The binder covers a surface of a CHAD domain-containing protein from unclassified Chloroflexota, where several helices lie beside a proline-rich loop. A minibinder of 64 residues, it meets this largely nonpolar patch with its first and third helices.

Target sequence: MPPRAPVVWTTTAVRSERFRQRIDERHRELSVQAKARGRAYRRSRAATGSDEVIRLRADFLAALGRLTTFETASVRLARCRYEAQLTVHADDLSRDYFELWQLMARRGSEQADLDARGVERLDYFATQLGRLEGFADALILAGRNVRLFPLPPMPWMLVS

Starting binder sequence: MKVKFSAKQLIEIVNLVFDVMKNYNGKKSRESLKELLKGFSPDQRKVVKKMRLKFFDELDKYLQ

Predicted structure:
Amino acid sequence: MPPRAPVVWTTTAVRSERFRQRIDERHRELSVQAKARGRAYRRSRAATGSDEVIRLRADFLAALGRLTTFETASVRLARCRYEAQLTVHADDLSRDYFELWQLMARRGSEQADLDARGVERLDYFATQLGRLEGFADALILAGRNVRLFPLPPMPWMLVS
Amino acid sequence: MKVKFSAKQLIEIVNLVFDVMKNYNGKKSRESLKELLKGFSPDQRKVVKKMRLKFFDELDKYLQ
Repeated sequence: MPPRAPVVWTTTAVRSERFRQRIDERHRELSVQAKARGRAYRRSRAATGSDEVIRLRADFLAALGRLTTFETASVRLARCRYEAQLTVHADDLSRDYFELWQLMARRGSEQADLDARGVERLDYFATQLGRLEGFADALILAGRNVRLFPLPPMPWMLVS
Repeated sequence: MKVKFSAKQLIEIVNLVFDVMKNYNGKKSRESLKELLKGFSPDQRKVVKKMRLKFFDELDKYLQ
């Protein structure tokens, strides 16, 4: 049985620093976004009966799901010291993304009562889409893509 | 120009997106989109069709 070769990467320290800087930059961007969406939602709650409140809550839920998912995923990536470790964690994140995508597809196809539960369904969609976005952000940093299971759109992302 | 959607319209679009994710059939997705759009304004229809161009077309390519 051949001995396992050590995983050696001559530029590991430099790549690790640049890689962590990219993680920190993206985390900062997502934090700013989540805070801005949270402020917009809280301001809108002063307006009674507004459809805009429902949209802004969904925007905030998506931004929060994106931020929290990216935080969790990026911690695993940031701890990698070798390419082999990065590959394993990136594969795990790819599986997590795929499984969530399929869960959304399965759960979303269930007939839901639109009268009383429609807003909850929008909240659910926004939260899970946010989580998919957070996984995708981390996967992109790890050199992966999500082309085979593309991110579903938020309905209002095409306005303005 | 900012296009506004009612909460009901947003929920209807979300349901369409879920249906597309469940069913990787571009023909049915286009038929469902056509029926959904009957209740939308011209500006709203333009926004939804642009959204379709990105997501549904990518799924259609995947299923080819």

All structures and binding outcomes here are computed predictions, not measurements. Each candidate is made from, and compared with, the best variant so far, called the working design.

## Candidate 1: F18W and M21V

In binder helix 1, Phe18 touches target Met104, Gly108, Arg121, Tyr124 and Phe125, while Met21 touches target Trp101, Met104, Ala105 and Pro152. With F18W and M21V, predicted affinity is lower. No reliable pose emerges, and the effects of the two swaps cannot be separated.

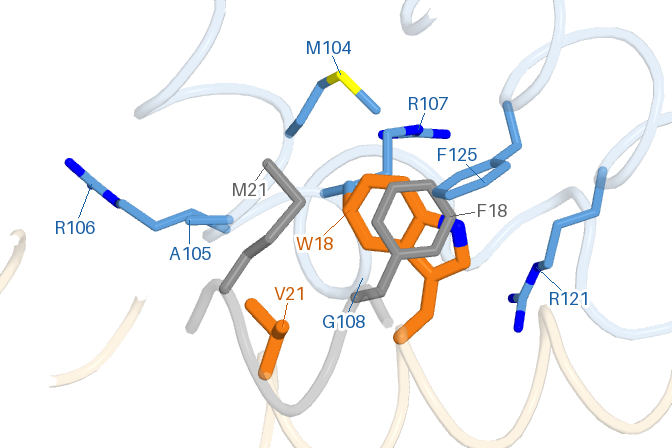
F18W and M21V near target Met104, Arg121 and Phe125, with old side chains gray, new ones orange and target residues blue. Throughout, dashed lines are the polar contacts of just the one model drawn; a bond that most other predictions lack is treated as absent in the text.

## Candidate 2: V14W

Val14, in binder helix 1, rests against target Phe125 and Pro155. Carrying V14W, the binder is predicted to bind worse than the working design. Its placement is uncertain, but an indole may be too bulky for the space between target helix and loop.

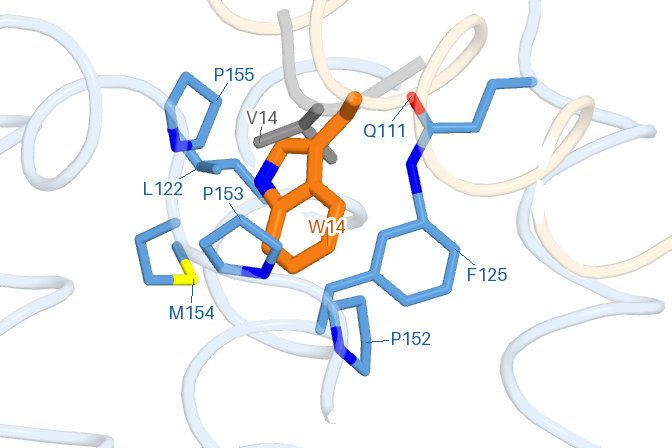
V14W near target Leu122, Phe125 and Pro155.

## Candidate 3: F18I

F18I replaces the binder ring that reaches target Met104, Arg121 and Tyr124. The swap is expected to strengthen the complex greatly and is carried forward. Ile18 touches target Gly108, Ser109, Arg121 and Phe125, and binder Phe5 gains target Pro155. A compact hydrophobic group may fit these helices more easily in this sequence context.

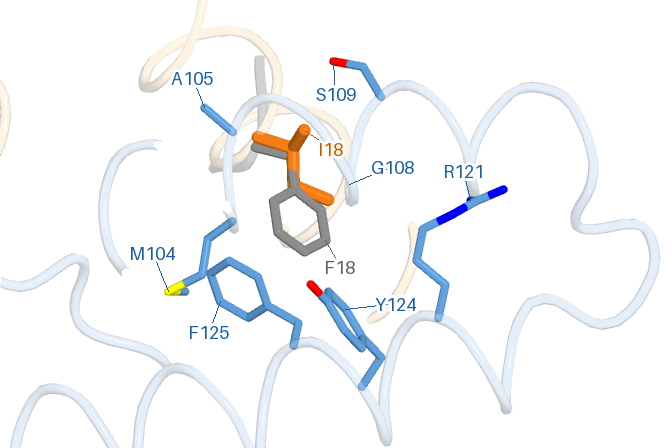
F18I near target Gly108, Ser109, Arg121 and Phe125.

## Candidate 4: L59A

Leu59, in binder helix 3, lies against target Trp101 and Pro150. The binder bearing L59A is modelled to engage the target far less tightly. No dependable pose results, though alanine is probably too short to bridge the two rings.

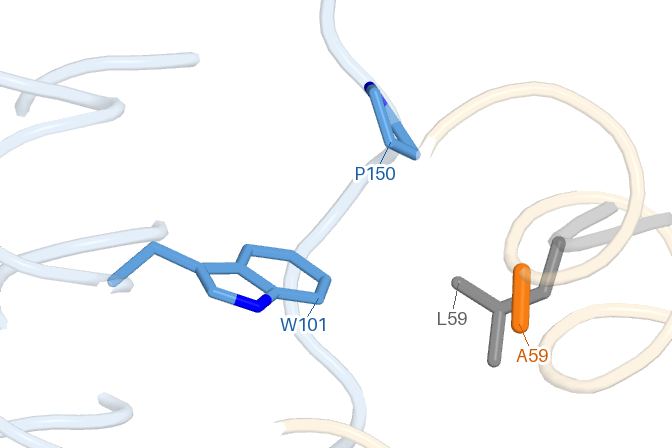
L59A beside target Trp101 and Pro150.

## Candidate 5: I18A

Binder Ile18 contacts target Gly108, Ser109, Arg121 and Phe125. If we introduce I18A, predicted binding becomes much looser. Of those partners, Ala18 keeps only Gly108 and Phe125, suggesting that a methyl group leaves the site underfilled.

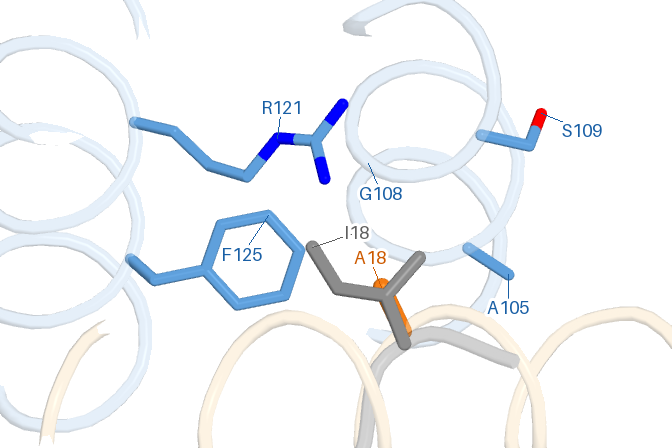
I18A near target Gly108, Arg121 and Phe125.

## Candidate 6: K4E and F55W

Binder Lys4, in a loop, forms a salt bridge with target Glu52 near Arg55, while binder Phe55, in helix 3, covers target Trp101 and Pro150 through Pro153. Once K4E and F55W are introduced, the design becomes a weaker predicted binder. Glu4 has no stable partner, and Trp55 hydrogen-bonds to the target Pro150 backbone but leaves Trp101. Either loss could contribute.

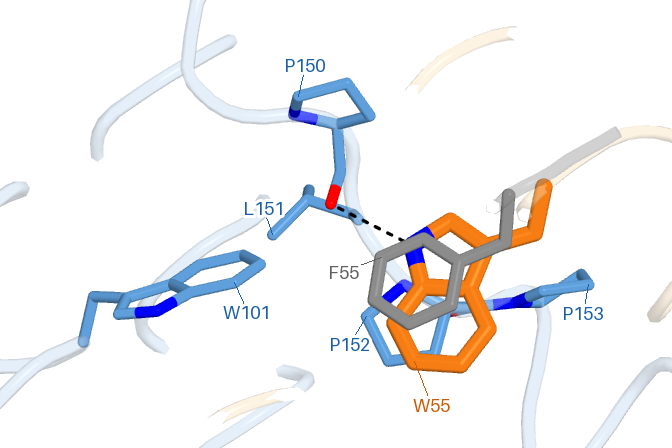
F55W near target Trp101 and Pro150 through Pro153.

## Candidate 7: M21Y

Binder Met21 sits among target Trp101, Met104, Ala105, Phe125 and Pro152. Variant M21Y has far lower computed affinity than the working design. It cannot be placed with confidence, perhaps because a rigid phenol does not fit where flexible methionine does.

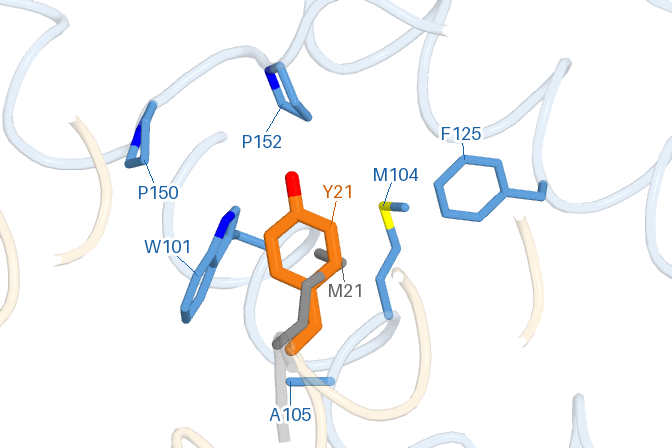
M21Y near target Trp101, Met104 and Pro152.

## Candidate 8: L10M

Leu10, in binder helix 1, meets target Arg55, Leu122 and Pro155. Carrying L10M, the binder is predicted to bind better and becomes the working design. Met10 trades target Pro155 for Trp156, which binder Phe5 now also touches. Methionine's longer reach plausibly helps it meet the indole.

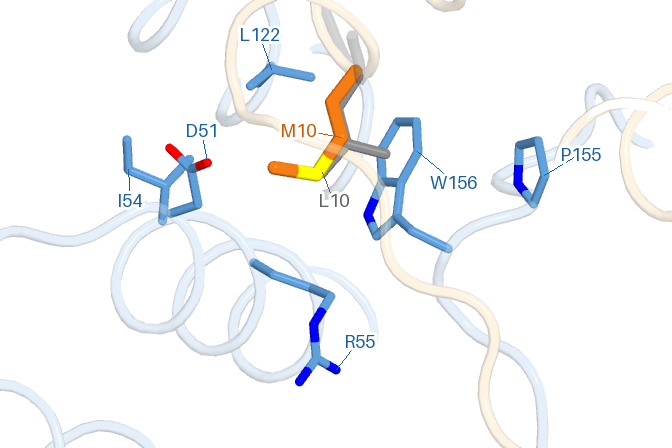
L10M near target Arg55, Leu122 and Trp156.

## Candidate 9: E58G

Glu58, in binder helix 3, leans on target Pro150. E58G is expected to weaken the complex greatly. Gly58 only grazes that proline, and binder Tyr62 moves from target Arg147 and Leu148 to Phe98, losing a hydrogen bond. Glycine may loosen this end of the helix in the present sequence.

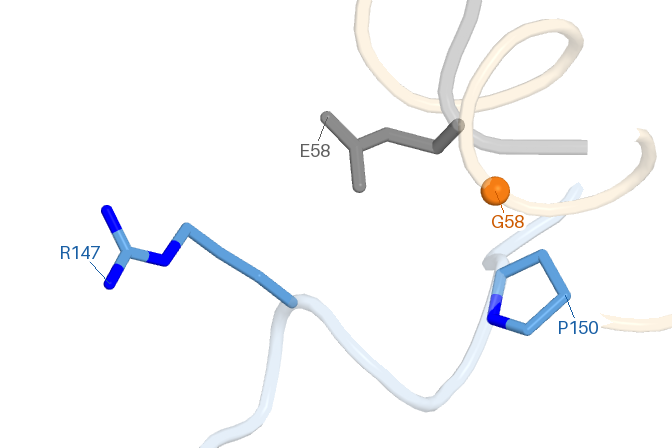
E58G beside target Arg147 and Pro150.

## Candidate 10: M21L

Binder Met21 contacts target Trp101, Met104, Ala105 and Pro152. The binder bearing M21L is predicted to engage the target far less tightly. Leu21 retains only Trp101 and Ala105 of these, which suggests that shape matters here as well as hydrophobicity.

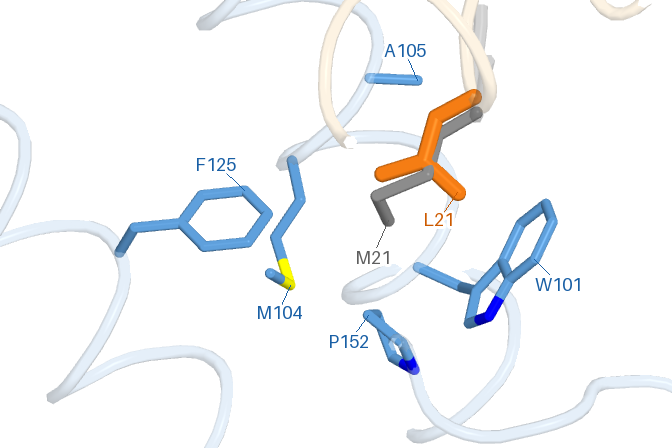
M21L near target Trp101, Met104, Ala105 and Pro152.

## Candidate 11: R52M

Arg52, in binder helix 3, has no lasting target contact. If we introduce R52M, modelled binding is tighter, and the swap is kept. Met52 just brushes target Pro153, while binder Met51 gains target Leu158. Removing a charge beside the nonpolar loop may help, although the direct contact explains little.

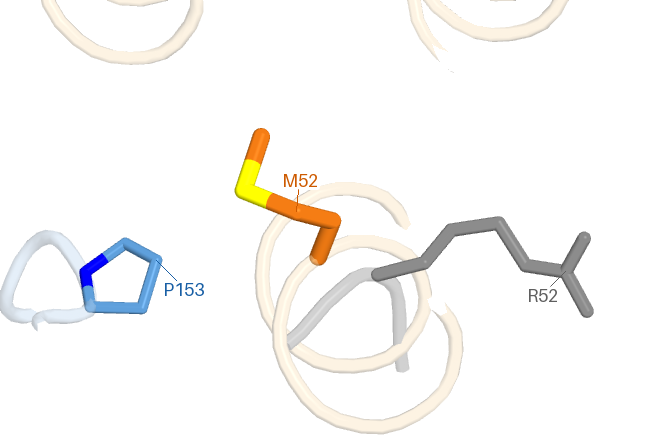
R52M beside target Pro153.

## Candidate 12: V17R and F55W

Val17, in binder helix 1, touches target Phe125 and Pro153, and binder Phe55 spans target Trp101 and the loop. Once V17R and F55W are introduced, the design is expected to be a much weaker binder. Arg17 hydrogen-bonds to the target backbone at Pro152 and Pro153, but Trp55 keeps only those two prolines, and binder Leu59 loses target Trp101. Lost packing or a partly buried charge may outweigh the new bonds.

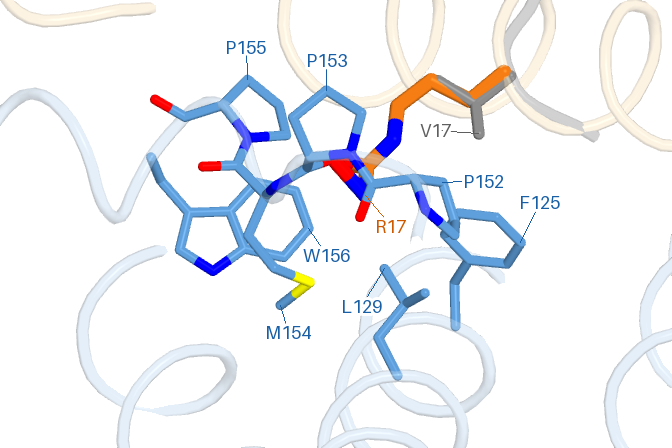
V17R near target Phe125, Pro152 and Pro153.

## Candidate 13: I18F and E58G

Binder Ile18 now touches target Gly108, Arg121 and Phe125, and binder Glu58 meets target Pro150. With I18F and E58G, predicted affinity is higher, and both swaps are carried forward. Phe18 regains target Met104 and Tyr124, while Gly58 scarcely reaches Pro150. Binder Val3 also forms a backbone hydrogen bond with target Val159. Phe18 and Gly58 each fare much worse in earlier comparisons, so context seems to matter, and the local contacts do not explain the reversal.

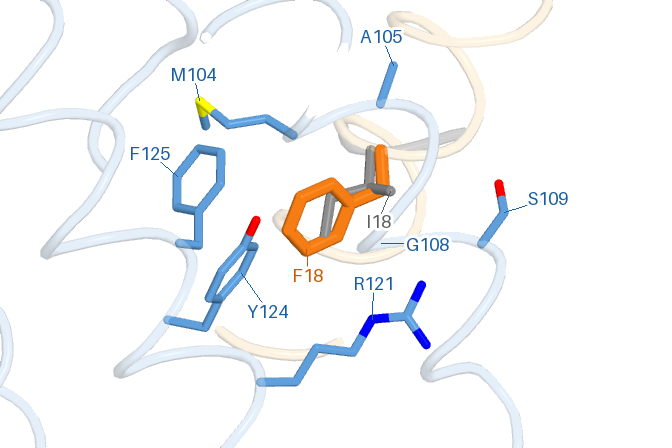
I18F near target Met104, Arg121, Tyr124 and Phe125.

## Candidate 14: M21I and G58E

Binder Met21 lies among target Trp101, Met104, Ala105 and Pro152, while binder Gly58 skims target Pro150. Carrying M21I and G58E, the binder is predicted to bind far worse. Glu58 restores contact with the proline, but Ile21 misses target Met104 and binder Val3 loses its backbone bond. A poor fit at position 21 would agree with M21L, though neither swap is isolated here.

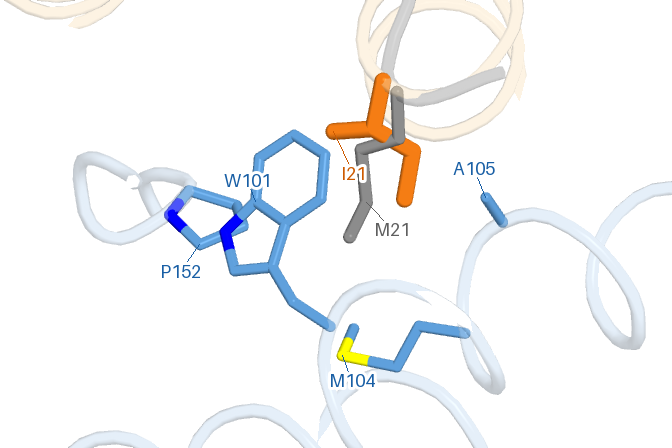
M21I near target Trp101, Met104, Ala105 and Pro152.

## Candidate 15: M10D

Binder Met10 touches target Arg55, Leu122, Pro155 and Trp156. M10D is expected to weaken the complex. Asp10 forms a salt bridge with target Arg55 but leaves Leu122, and binder Lys4 loses its bridge to target Glu52. A carboxylate probably suits these mostly nonpolar surroundings poorly, even with a partner charge.

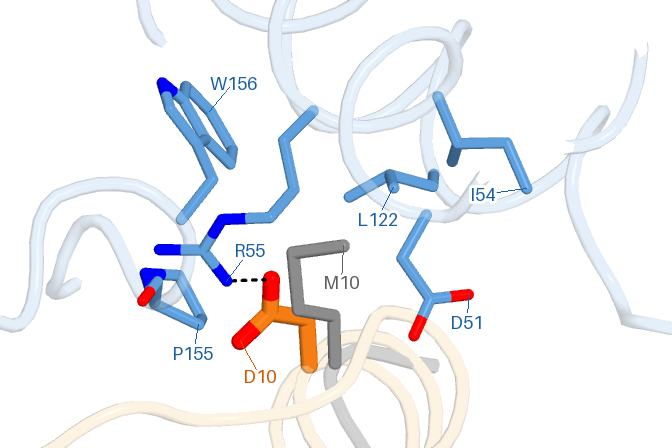
M10D near target Arg55, Leu122 and Trp156.

## Candidate 16: M52L

Binder Met52 makes only glancing contact with target Pro153. The binder bearing M52L is modelled to engage the target about as tightly as the working design, which stays unchanged. Leu52 sits more fully against the proline, apparently to little effect.

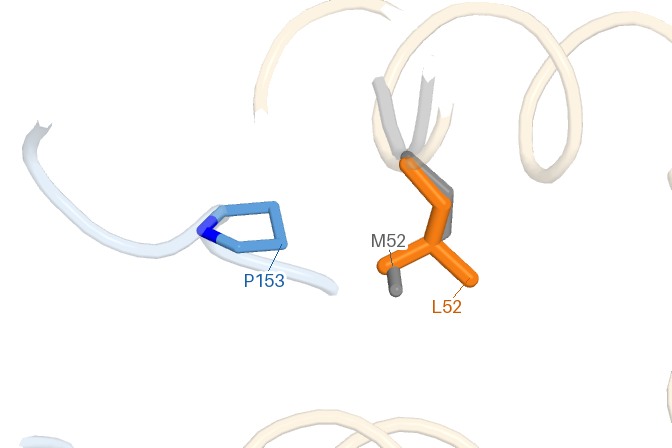
M52L beside target Pro153.

## The resulting design

The best design overall is candidate 13, which differs from the start by L10M, R52M and E58G. It is predicted to bind far better than the start, with a confidently modelled interface.

Final binder sequence: MKVKFSAKQMIEIVNLVFDVMKNYNGKKSRESLKELLKGFSPDQRKVVKKMMLKFFDGLDKYLQ

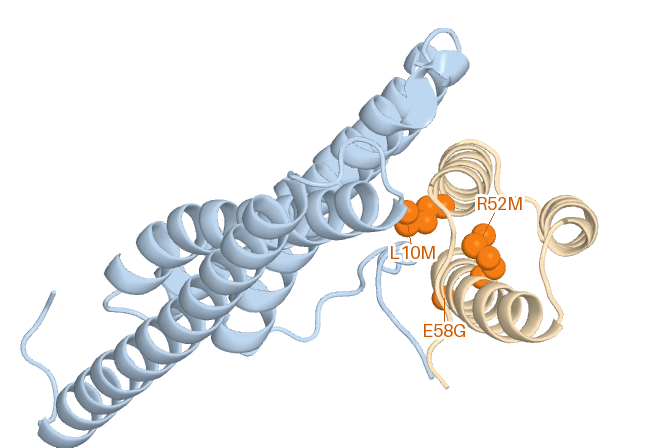
The final complex, with the target pale blue, the binder pale orange and side chains that differ from the start as orange spheres.

## What the target wants from a binder

The predictions favor hydrophobic side chains of the right shape along both binder helices. In helix 1, they favor methionine at 10 for target Leu122 and Trp156, compact valine at 14, and unbranched methionine at 21 between target Trp101, Met104 and Pro152. Position 18 calls for a substantial nonpolar group, isoleucine or phenylalanine according to context. In helix 3, binder Phe55 and Leu59 link target Trp101 to the proline-rich loop, and methionine or leucine serves at 52. Glycine at 58 is favored only in the later design that carries Phe18.

The predictions disfavor alanine at binder positions 18 and 59, large rings at 14 and 21, and aspartate at 10. Tryptophan at 18 or 55 and arginine at 17 are also suspect, though tested only in paired swaps. On this surface, a new hydrogen bond or salt bridge is not expected to repay the loss of close nonpolar packing.